Shaping a minibinder against a Spirochaetales glutaredoxin

We start from a helical minibinder of 92 residues that lies with its first two helices against a glutaredoxin from Spirochaetales. Every structure here, and every rise or fall in binding, is a computed prediction that no experiment has checked.

The target sequence is: MFDYVEYITVEGPNKNHDVEVYALSTCGFCKRALAFLRDQGISHRYIHVDLIPIEIKNKIKEALHDQFKEHVSFPFAVIDGKTTLIGFIESDWRKTLLDTK

The starting binder is: GSLLAKKAIFRRNFLRYQRELTEKMEKKVEKKLKKAGNDKKKNRKLFAKHSEFQDNFIEIEWLLEEAEDEESFRRLKEEFAEKLRKIRRLLA

Computed backbone of the complex, before any changes:
């Protein structure tokens, strides 16, 4: 979470996880990830990093890489502040966000 | 014509290329994701390539917004031509 970023918050009945998504507005995989979250009723917040100044986008990418030691690809989701989902693969997102165990 | 008019023509052409090439890239990535199945390393590489593809367009869009004179507009056109070559390699 970055204080200098204005996230868009989407409320849903499933609040089991803190879900934060970094996306590109022109990316179909990003659109599908956000649609999945909405369709499953999962509370989340997101930002389209291609729609903010490029210096801020680069700052976000560096911070995510440094914090999680991951190559930043989109969509990039941070779950509960400690694990990541990178790229949209629905089965991985279901297992992480809808796992009943 | 004026720089403003030149930028408008460039933007229209840029948006057409962006739309068309993004469609091709996403179809290609989708096919490869299906073939890779649950291979996480391969899937990560595919999304990294897709993000690199998108970064090329994002960078050109910002250079377009920053172009305020004929020199910077000329540099933008040169950068776009170079980025298109890179994008076509990613699509190959």
């Amino acid at each position: 979470m970055f204080d200098y970023v204005e996230y868009i918050t989407v409320e849903g009945p499933n609040k089991n996880h803190d879900v934060e998504v970094y996306a590109l507005s022109t990316c179909g995989f990003c659109k599908r990830a956000l649609a999945f979250l909405r369709d499953q009723g999962i509370s989340h917040r997101y930002i389209h990093v291609d729609l903010i100044p490029i210096e801020i986008k680069n700052k976000i990418k560096e911070a995510l890489h440094d914090q999680f030691k991951e190559h930043v690809s989109f969509p990039f989701a941070v779950i509960d502040g400690k694990t990541t989902l990178i790229g949209f693969i629905e089965s991985d997102w279901r297992k992480t966000l809808l796992d009943t165990k | 014509g004026s720089l403003l008019a030149k930028k408008a023509i460039f933007r229209r052409n840029f948006l057409r290329y962006q739309r068309e090439l993004t469609e091709k890239m996403e179809k290609k990535v989708e096919k490869k994701l299906k073939k890779a199945g649950n291979d996480k390393k391969k899937n990560r590489k595919l999304f990294a390539k897709h993000s690199e593809f998108q970064d090329n367009f994002i960078e050109i869009e910002w250079l377009l917004e920053e172009a305020e004179d004929e020199e910077s507009f000329r540099r933008l056109k040169e950068e776009f031509a170079e980025k298109l070559r890179k994008i076509r390699r990613l699509l190959a």

The binder's first helix runs past the target's Phe29 and Arg32. Its second helix makes most of the contact, stretching from the target's Ile89, past the loop holding Ser73 and Phe74, to Lys57, Lys61 and Ile54. All mutations are in the binder, and each mutant is built on and compared with the working design, the best one so far.

We begin with serine 51 to asparagine. The serine rests on the target's Ser73 and hydrogen-bonds to the backbone of its Phe74. The modelled interface deteriorates, and we keep the serine. Asparagine still touches Ser73 but misses the hydrogen bond in this model, which probably explains the cost.

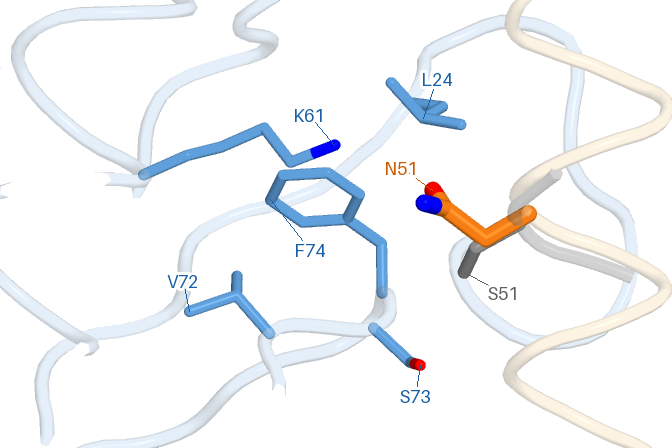
Serine 51 to asparagine near the target's Ser73 and Phe74, with the old side chain in gray, the new one in orange and target residues in blue. These views use one predicted model apiece and draw its polar contacts as dashes; only those that persist from model to model count as bonds in the text.

The next mutant combines valine 29 to alanine, asparagine 43 to glycine and phenylalanine 47 to leucine. On the target, the valine touches Phe29, the asparagine Ile89, and the phenylalanine Phe29 and the stretch from Gly87 to Ile89. The result is a large predicted loss. Glycine makes no lasting contact, leucine no longer reaches Phe88, and the binder's Arg44 trades the target's Glu70 for Asp92. Shrinking all these side chains likely leaves a hydrophobic patch poorly covered.

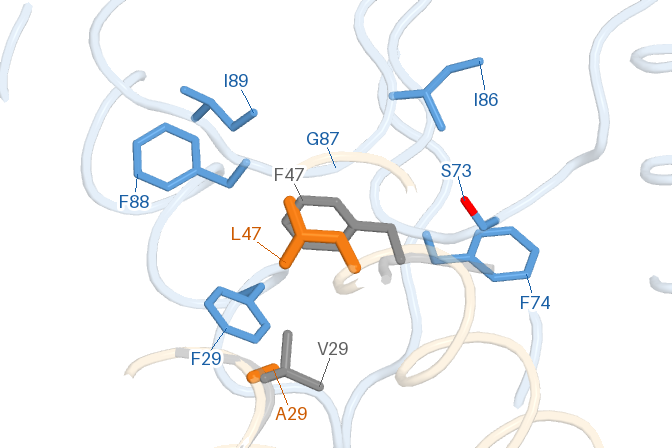
Phenylalanine 47 to leucine and valine 29 to alanine, with the target's Phe29 and Gly87 to Ile89.

Now take histidine 50 to methionine with tryptophan 62 to serine. The histidine lies against the target's Cys27 and Phe29, and the tryptophan against its Ile54. The modelled interface improves, so this becomes the working design. Methionine has no steady partner, serine still meets Ile54, and the binder's Gln54 now touches the target's Cys27. Removing bulky rings may let the helix settle, though neither mutation can be credited alone.

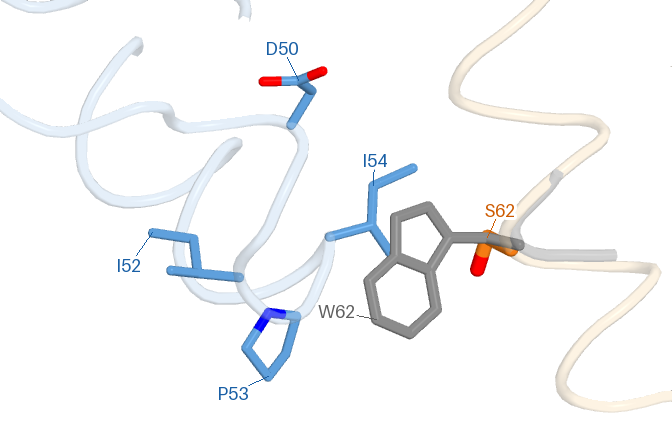
Tryptophan 62 to serine, beside the target's Pro53 and Ile54.

Then comes isoleucine 58 to phenylalanine, at a position nestled among the target's Leu24, Asp50, Ile54 and Lys57. This mutant is inferior by the score and is set aside. The ring loses touch with Ile54, and the binder's Gln54 comes off Cys27. The site seems to fit a compact, branched side chain better than an aromatic one.

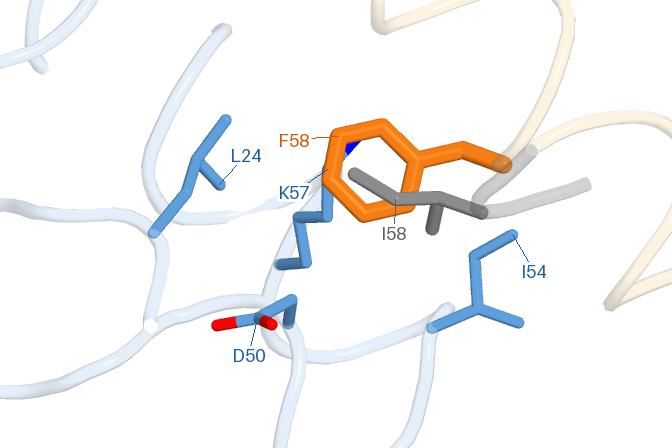
Isoleucine 58 to phenylalanine, among the target's Leu24, Asp50, Ile54 and Lys57.

With alanine 48 to arginine, we change a residue that touches the target's His71 and bonds through its backbone to Ser73. The prediction is essentially unchanged, and alanine stays. Arginine keeps the His71 contact, while the backbone bond and the salt bridge from the binder's Arg44 to Glu70 disappear. Apparently neither is decisive here.

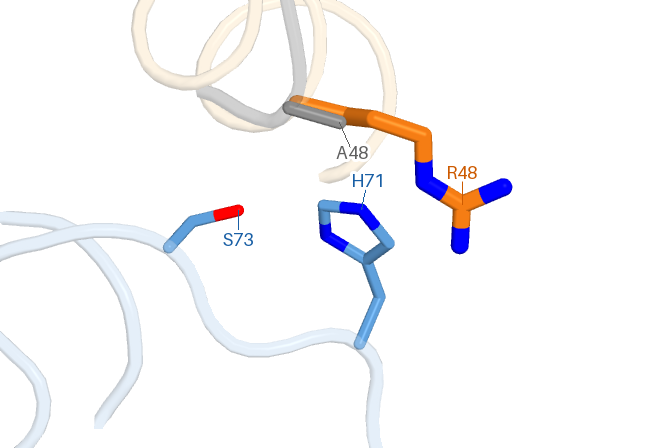
Alanine 48 to arginine, next to the target's His71 and Ser73.

We turn to glutamate 26 to aspartate together with serine 51 to asparagine. The glutamate hydrogen-bonds to the backbone of the target's Gly28 and leans on Phe29, while the serine sits against Ser73. The modelled interface deteriorates sharply. Aspartate only grazes Gly28, Phe29 and Arg32, and asparagine just keeps the Ser73 contact. The binder's Glu30 also loses its salt bridge to Arg32, and its Ala48 the bond to Ser73. The likely trouble is that polar links go with nothing replacing them.

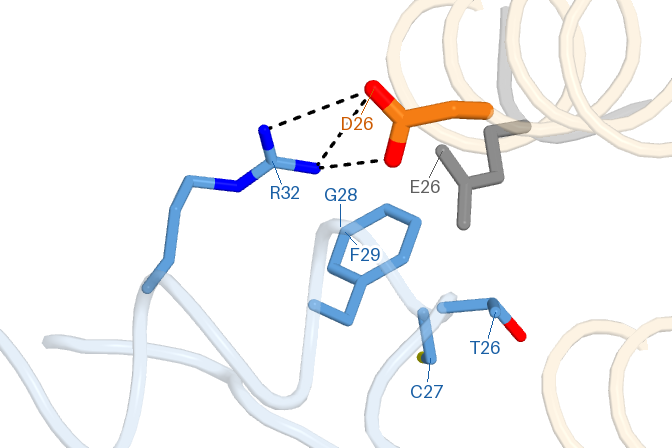
Glutamate 26 to aspartate, near the target's Gly28, Phe29 and Arg32.

Next we pair phenylalanine 47 to tyrosine with isoleucine 58 to tryptophan. The phenylalanine covers the target's Phe29 and Gly87 to Ile89, and the isoleucine occupies the site by Leu24. This mutant is far inferior by the score. Tyrosine keeps the packing and adds a hydrogen bond to the target's Phe88 backbone, but tryptophan leaves Leu24 for Lys57, Lys61 and Phe74, and the binder's Asp55 loses its bridge to Lys57. I suspect the oversized tryptophan, given the earlier ring at 58, but the pair doesn't isolate it.

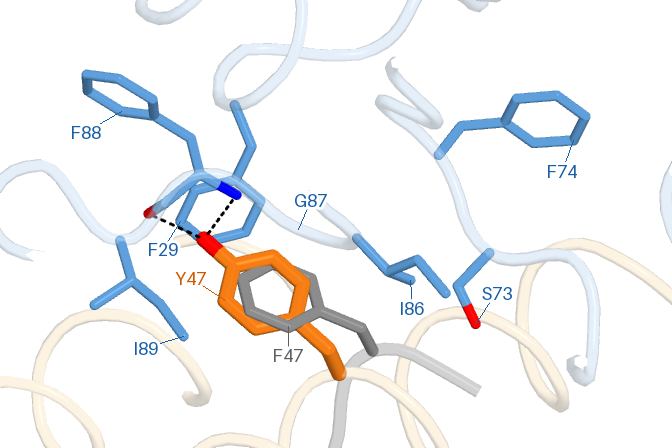
Phenylalanine 47 to tyrosine, with the target's Phe29, Gly87, Phe88 and Ile89.

Consider glutamate 30 to aspartate and glutamate 71 to lysine. The former residue pairs with the target's Arg32, and the latter, on the third helix, has no regular target contact. The score holds about level, so the working design stands. Aspartate keeps the salt bridge and touches Phe29, and the lysine stays out of the interface. Either acid seems able to serve Arg32.

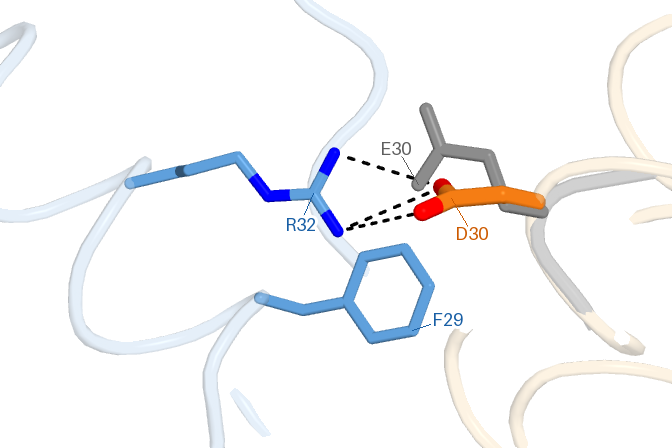
Glutamate 30 to aspartate, by the target's Phe29 and Arg32.

Another mutant carries methionine 25 to leucine, glutamate 26 to aspartate and glutamate 66 to lysine. The methionine has no stable contact, Glu26 meets the target's Gly28 and Phe29, and Glu66 sits near the like charge of the target's Glu55. We get a predicted loss. Lysine does form a salt bridge with Glu55, and aspartate keeps the Gly28 bond. However, aspartate leaves Phe29, and the binder's Glu30, Gln54 and Ile58 let go of Arg32, Cys27 and Leu24 respectively. Those losses may outweigh the new charge pair.

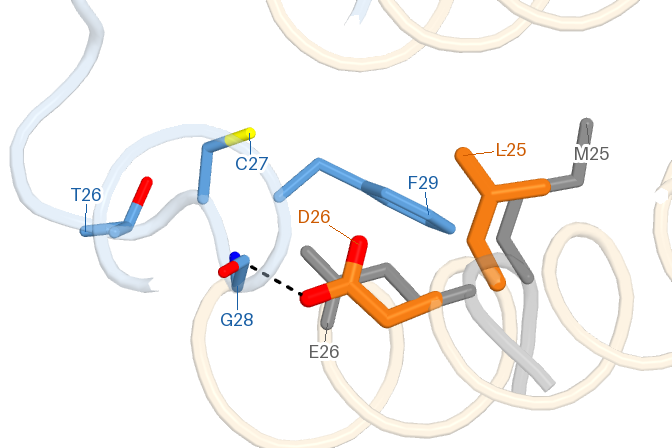
Glutamate 26 to aspartate and methionine 25 to leucine, with the target's Thr26 to Phe29.

Now we have threonine 22 to aspartate, leucine 33 to glutamate and glutamate 59 to lysine. The leucine packs against the target's Phe29, while the other two only brush Thr26 and Ile54 respectively. The predicted loss is large. No reliable placement of the binder emerges, so there are no new contacts to read. Putting a charge where leucine met an aromatic ring is one plausible cause.

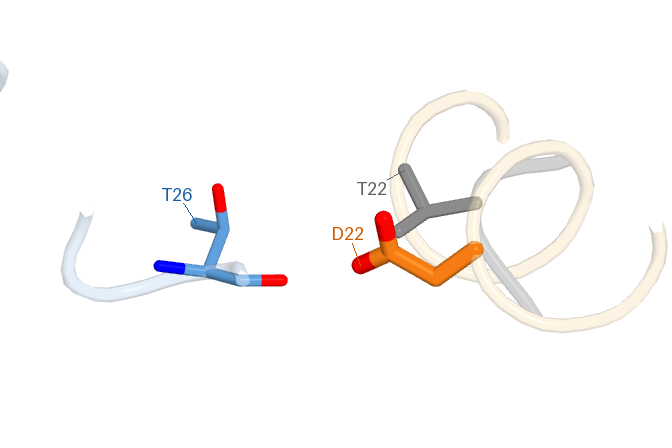
Threonine 22 to aspartate near the target's Thr26, with the mutant laid onto the earlier design's pose.

Valine 29 to phenylalanine comes with glutamate 59 to asparagine. The valine contacts the target's Phe29, and the glutamate skims its Ile54. The modelled interface deteriorates badly. Both new residues touch those same partners, yet the binder's Ala48, Gln54 and Ile58 lose their links to Ser73, Cys27 and Leu24. A large ring at 29 may lever the second helix out of position.

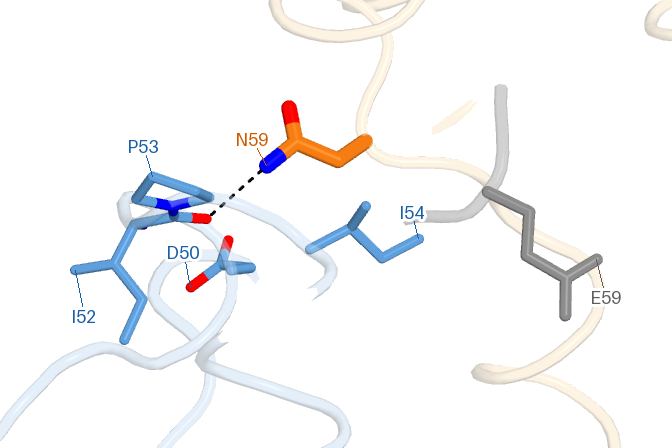
Glutamate 59 to asparagine near the target's Ile54, with the old binder laid onto the new pose.

Next is aspartate 55 to phenylalanine. The aspartate forms salt bridges with the target's Lys57 and Lys61. By the score the mutant is inferior, and the acid stays. The ring lies against Lys61 and Phe74, but this packing apparently cannot repay the lost charge pairing.

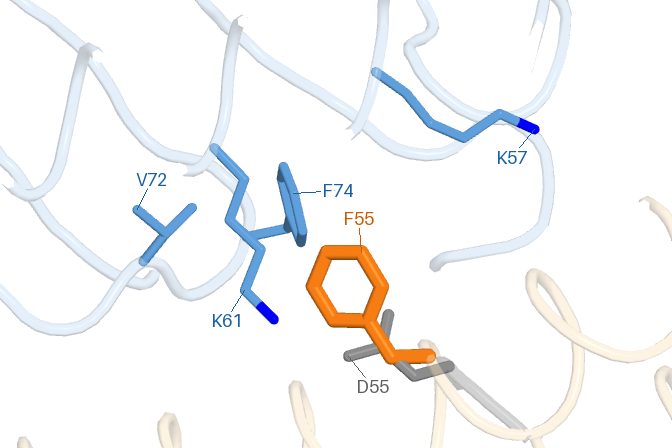
Aspartate 55 to phenylalanine, with the target's Lys57, Lys61 and Phe74.

We move to valine 29 to glutamine, glutamate 30 to lysine and phenylalanine 47 to glutamine. The valine and phenylalanine both pack against the target's Phe29, the latter also against Gly87 to Ile89, and the glutamate pairs with Arg32. A heavy predicted loss follows, and the model cannot place the binder with confidence. Polar groups on a greasy patch and a positive charge facing arginine could each contribute.

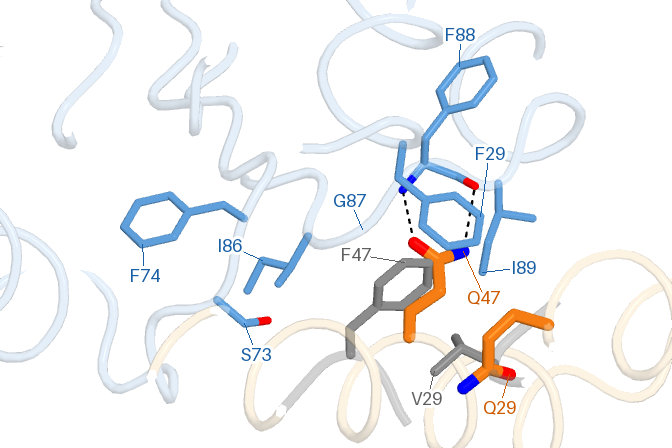
Phenylalanine 47 to glutamine and valine 29 to glutamine, with the target's Phe29 and Gly87 to Ile89.

Then we try valine 29 to isoleucine, again with glutamate 59 to asparagine, at the positions that touch the target's Phe29 and skim its Ile54. The modelled interface deteriorates. The new residues make much the same contacts, but the binder's Ile58 slips off Leu24. With the same asparagine present, isoleucine costs less than phenylalanine did, which suggests limited room at 29.

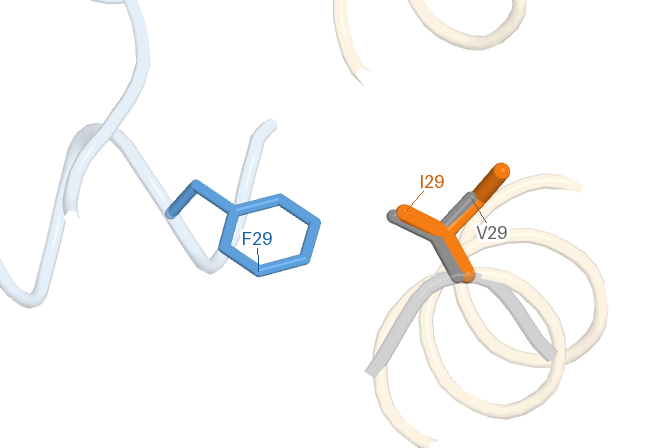
Valine 29 to isoleucine, against the target's Phe29.

Glutamine 54 to methionine changes a residue lying against the target's Leu24 and Cys27. This brings a predicted gain, and we adopt it as the working design. Methionine packs against Leu24, Thr26 and Cys27, and the binder's Met50 now reaches the target's Phe29. A flexible, nonpolar chain probably suits this largely hydrophobic spot better than an amide.

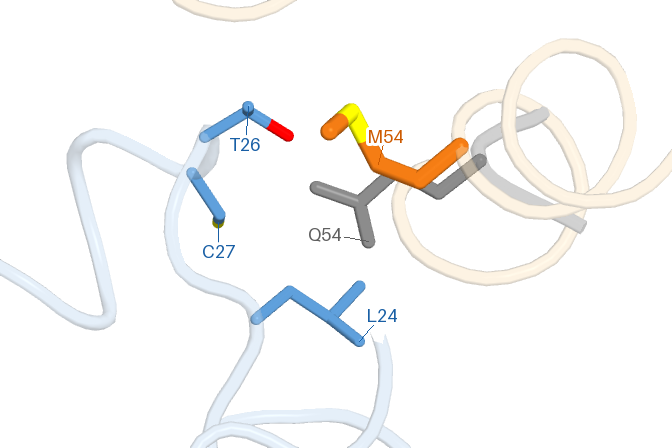
Glutamine 54 to methionine, with the target's Leu24, Thr26 and Cys27.

On that background come alanine 48 to methionine and methionine 50 to tryptophan. The alanine's backbone bonds to the target's Ser73, and the methionine touches Phe29. The mutant is markedly inferior by the score and is dropped. Tryptophan reaches Cys27 and Phe29 and bonds to the Phe74 backbone, but position 48 loses contact and the binder's Met54 comes away from Cys27. The large ring may be crowding out its neighbour, though the mutations aren't separated.

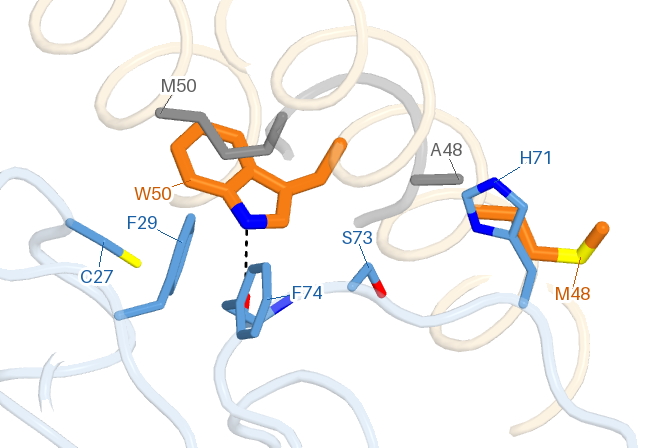
Methionine 50 to tryptophan and alanine 48 to methionine, with the target's Cys27, Phe29, Ser73 and Phe74.

Now take glutamate 26 to aspartate, serine 51 to asparagine and arginine 85 to lysine. The glutamate engages the target's Gly28 and Phe29, the serine touches Ser73 and bonds to the Phe74 backbone, and the arginine has no steady partner. The modelled interface improves, and this becomes the working design. Aspartate takes over the Arg32 salt bridge from the binder's Glu30, while asparagine keeps the Phe74 hydrogen bond and packs against both Ser73 and Phe74. The binder's Ala48 and Met50 lose their contacts, and the lysine makes none. The same pair at 26 and 51 fared badly before, so context matters. Met54 may seat the helix differently, but Lys85 is also new, and we cannot separate their effects.

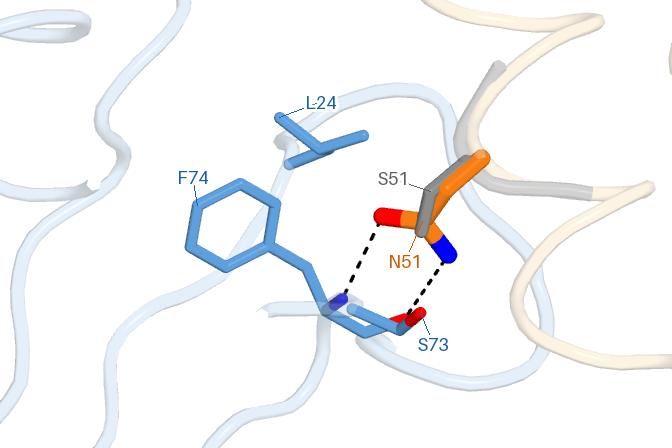
Serine 51 to asparagine, with the target's Leu24, Ser73 and Phe74.

That mutant is the best overall, far superior to the start by the score, with a confidently predicted interface. It carries Asp26, Met50, Asn51, Met54, Ser62 and Lys85.

Its sequence is: GSLLAKKAIFRRNFLRYQRELTEKMDKKVEKKLKKAGNDKKKNRKLFAKMNEFMDNFIEIESLLEEAEDEESFRRLKEEFAEKLKKIRRLLA

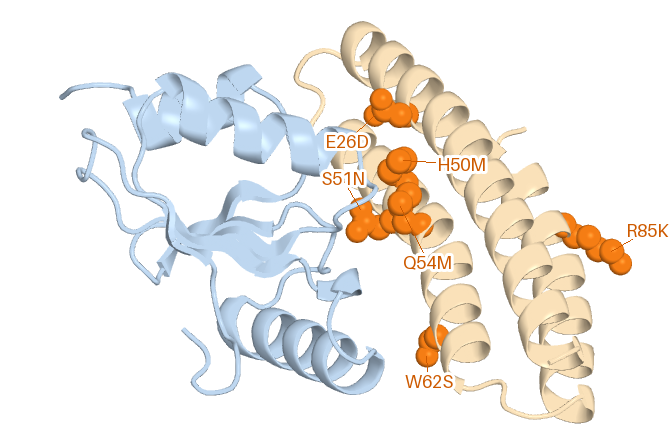
The whole final complex, with the target in pale blue, the binder in pale orange and side chains that differ from the start as orange spheres.

So what does this target want? The predictions favor a hydrophobic cover over its Phe29 and Gly87 to Ile89, supplied by the binder's Phe47 with Val29 and Leu33, although those positions only changed in combinations. They favor a flexible nonpolar chain at binder position 54, against the target's Leu24 and Cys27, and a compact branched one at 58. Among polar contacts, they favor an acid at 55 for the target's Lys57 and Lys61, an acid at 26 or 30 for its Arg32, and a small polar residue at 51 that can reach its Phe74 backbone. They weigh against bulky rings at binder positions 29, 50 and 58, against polar or charged groups in the hydrophobic cover, and against giving up the charge at 55.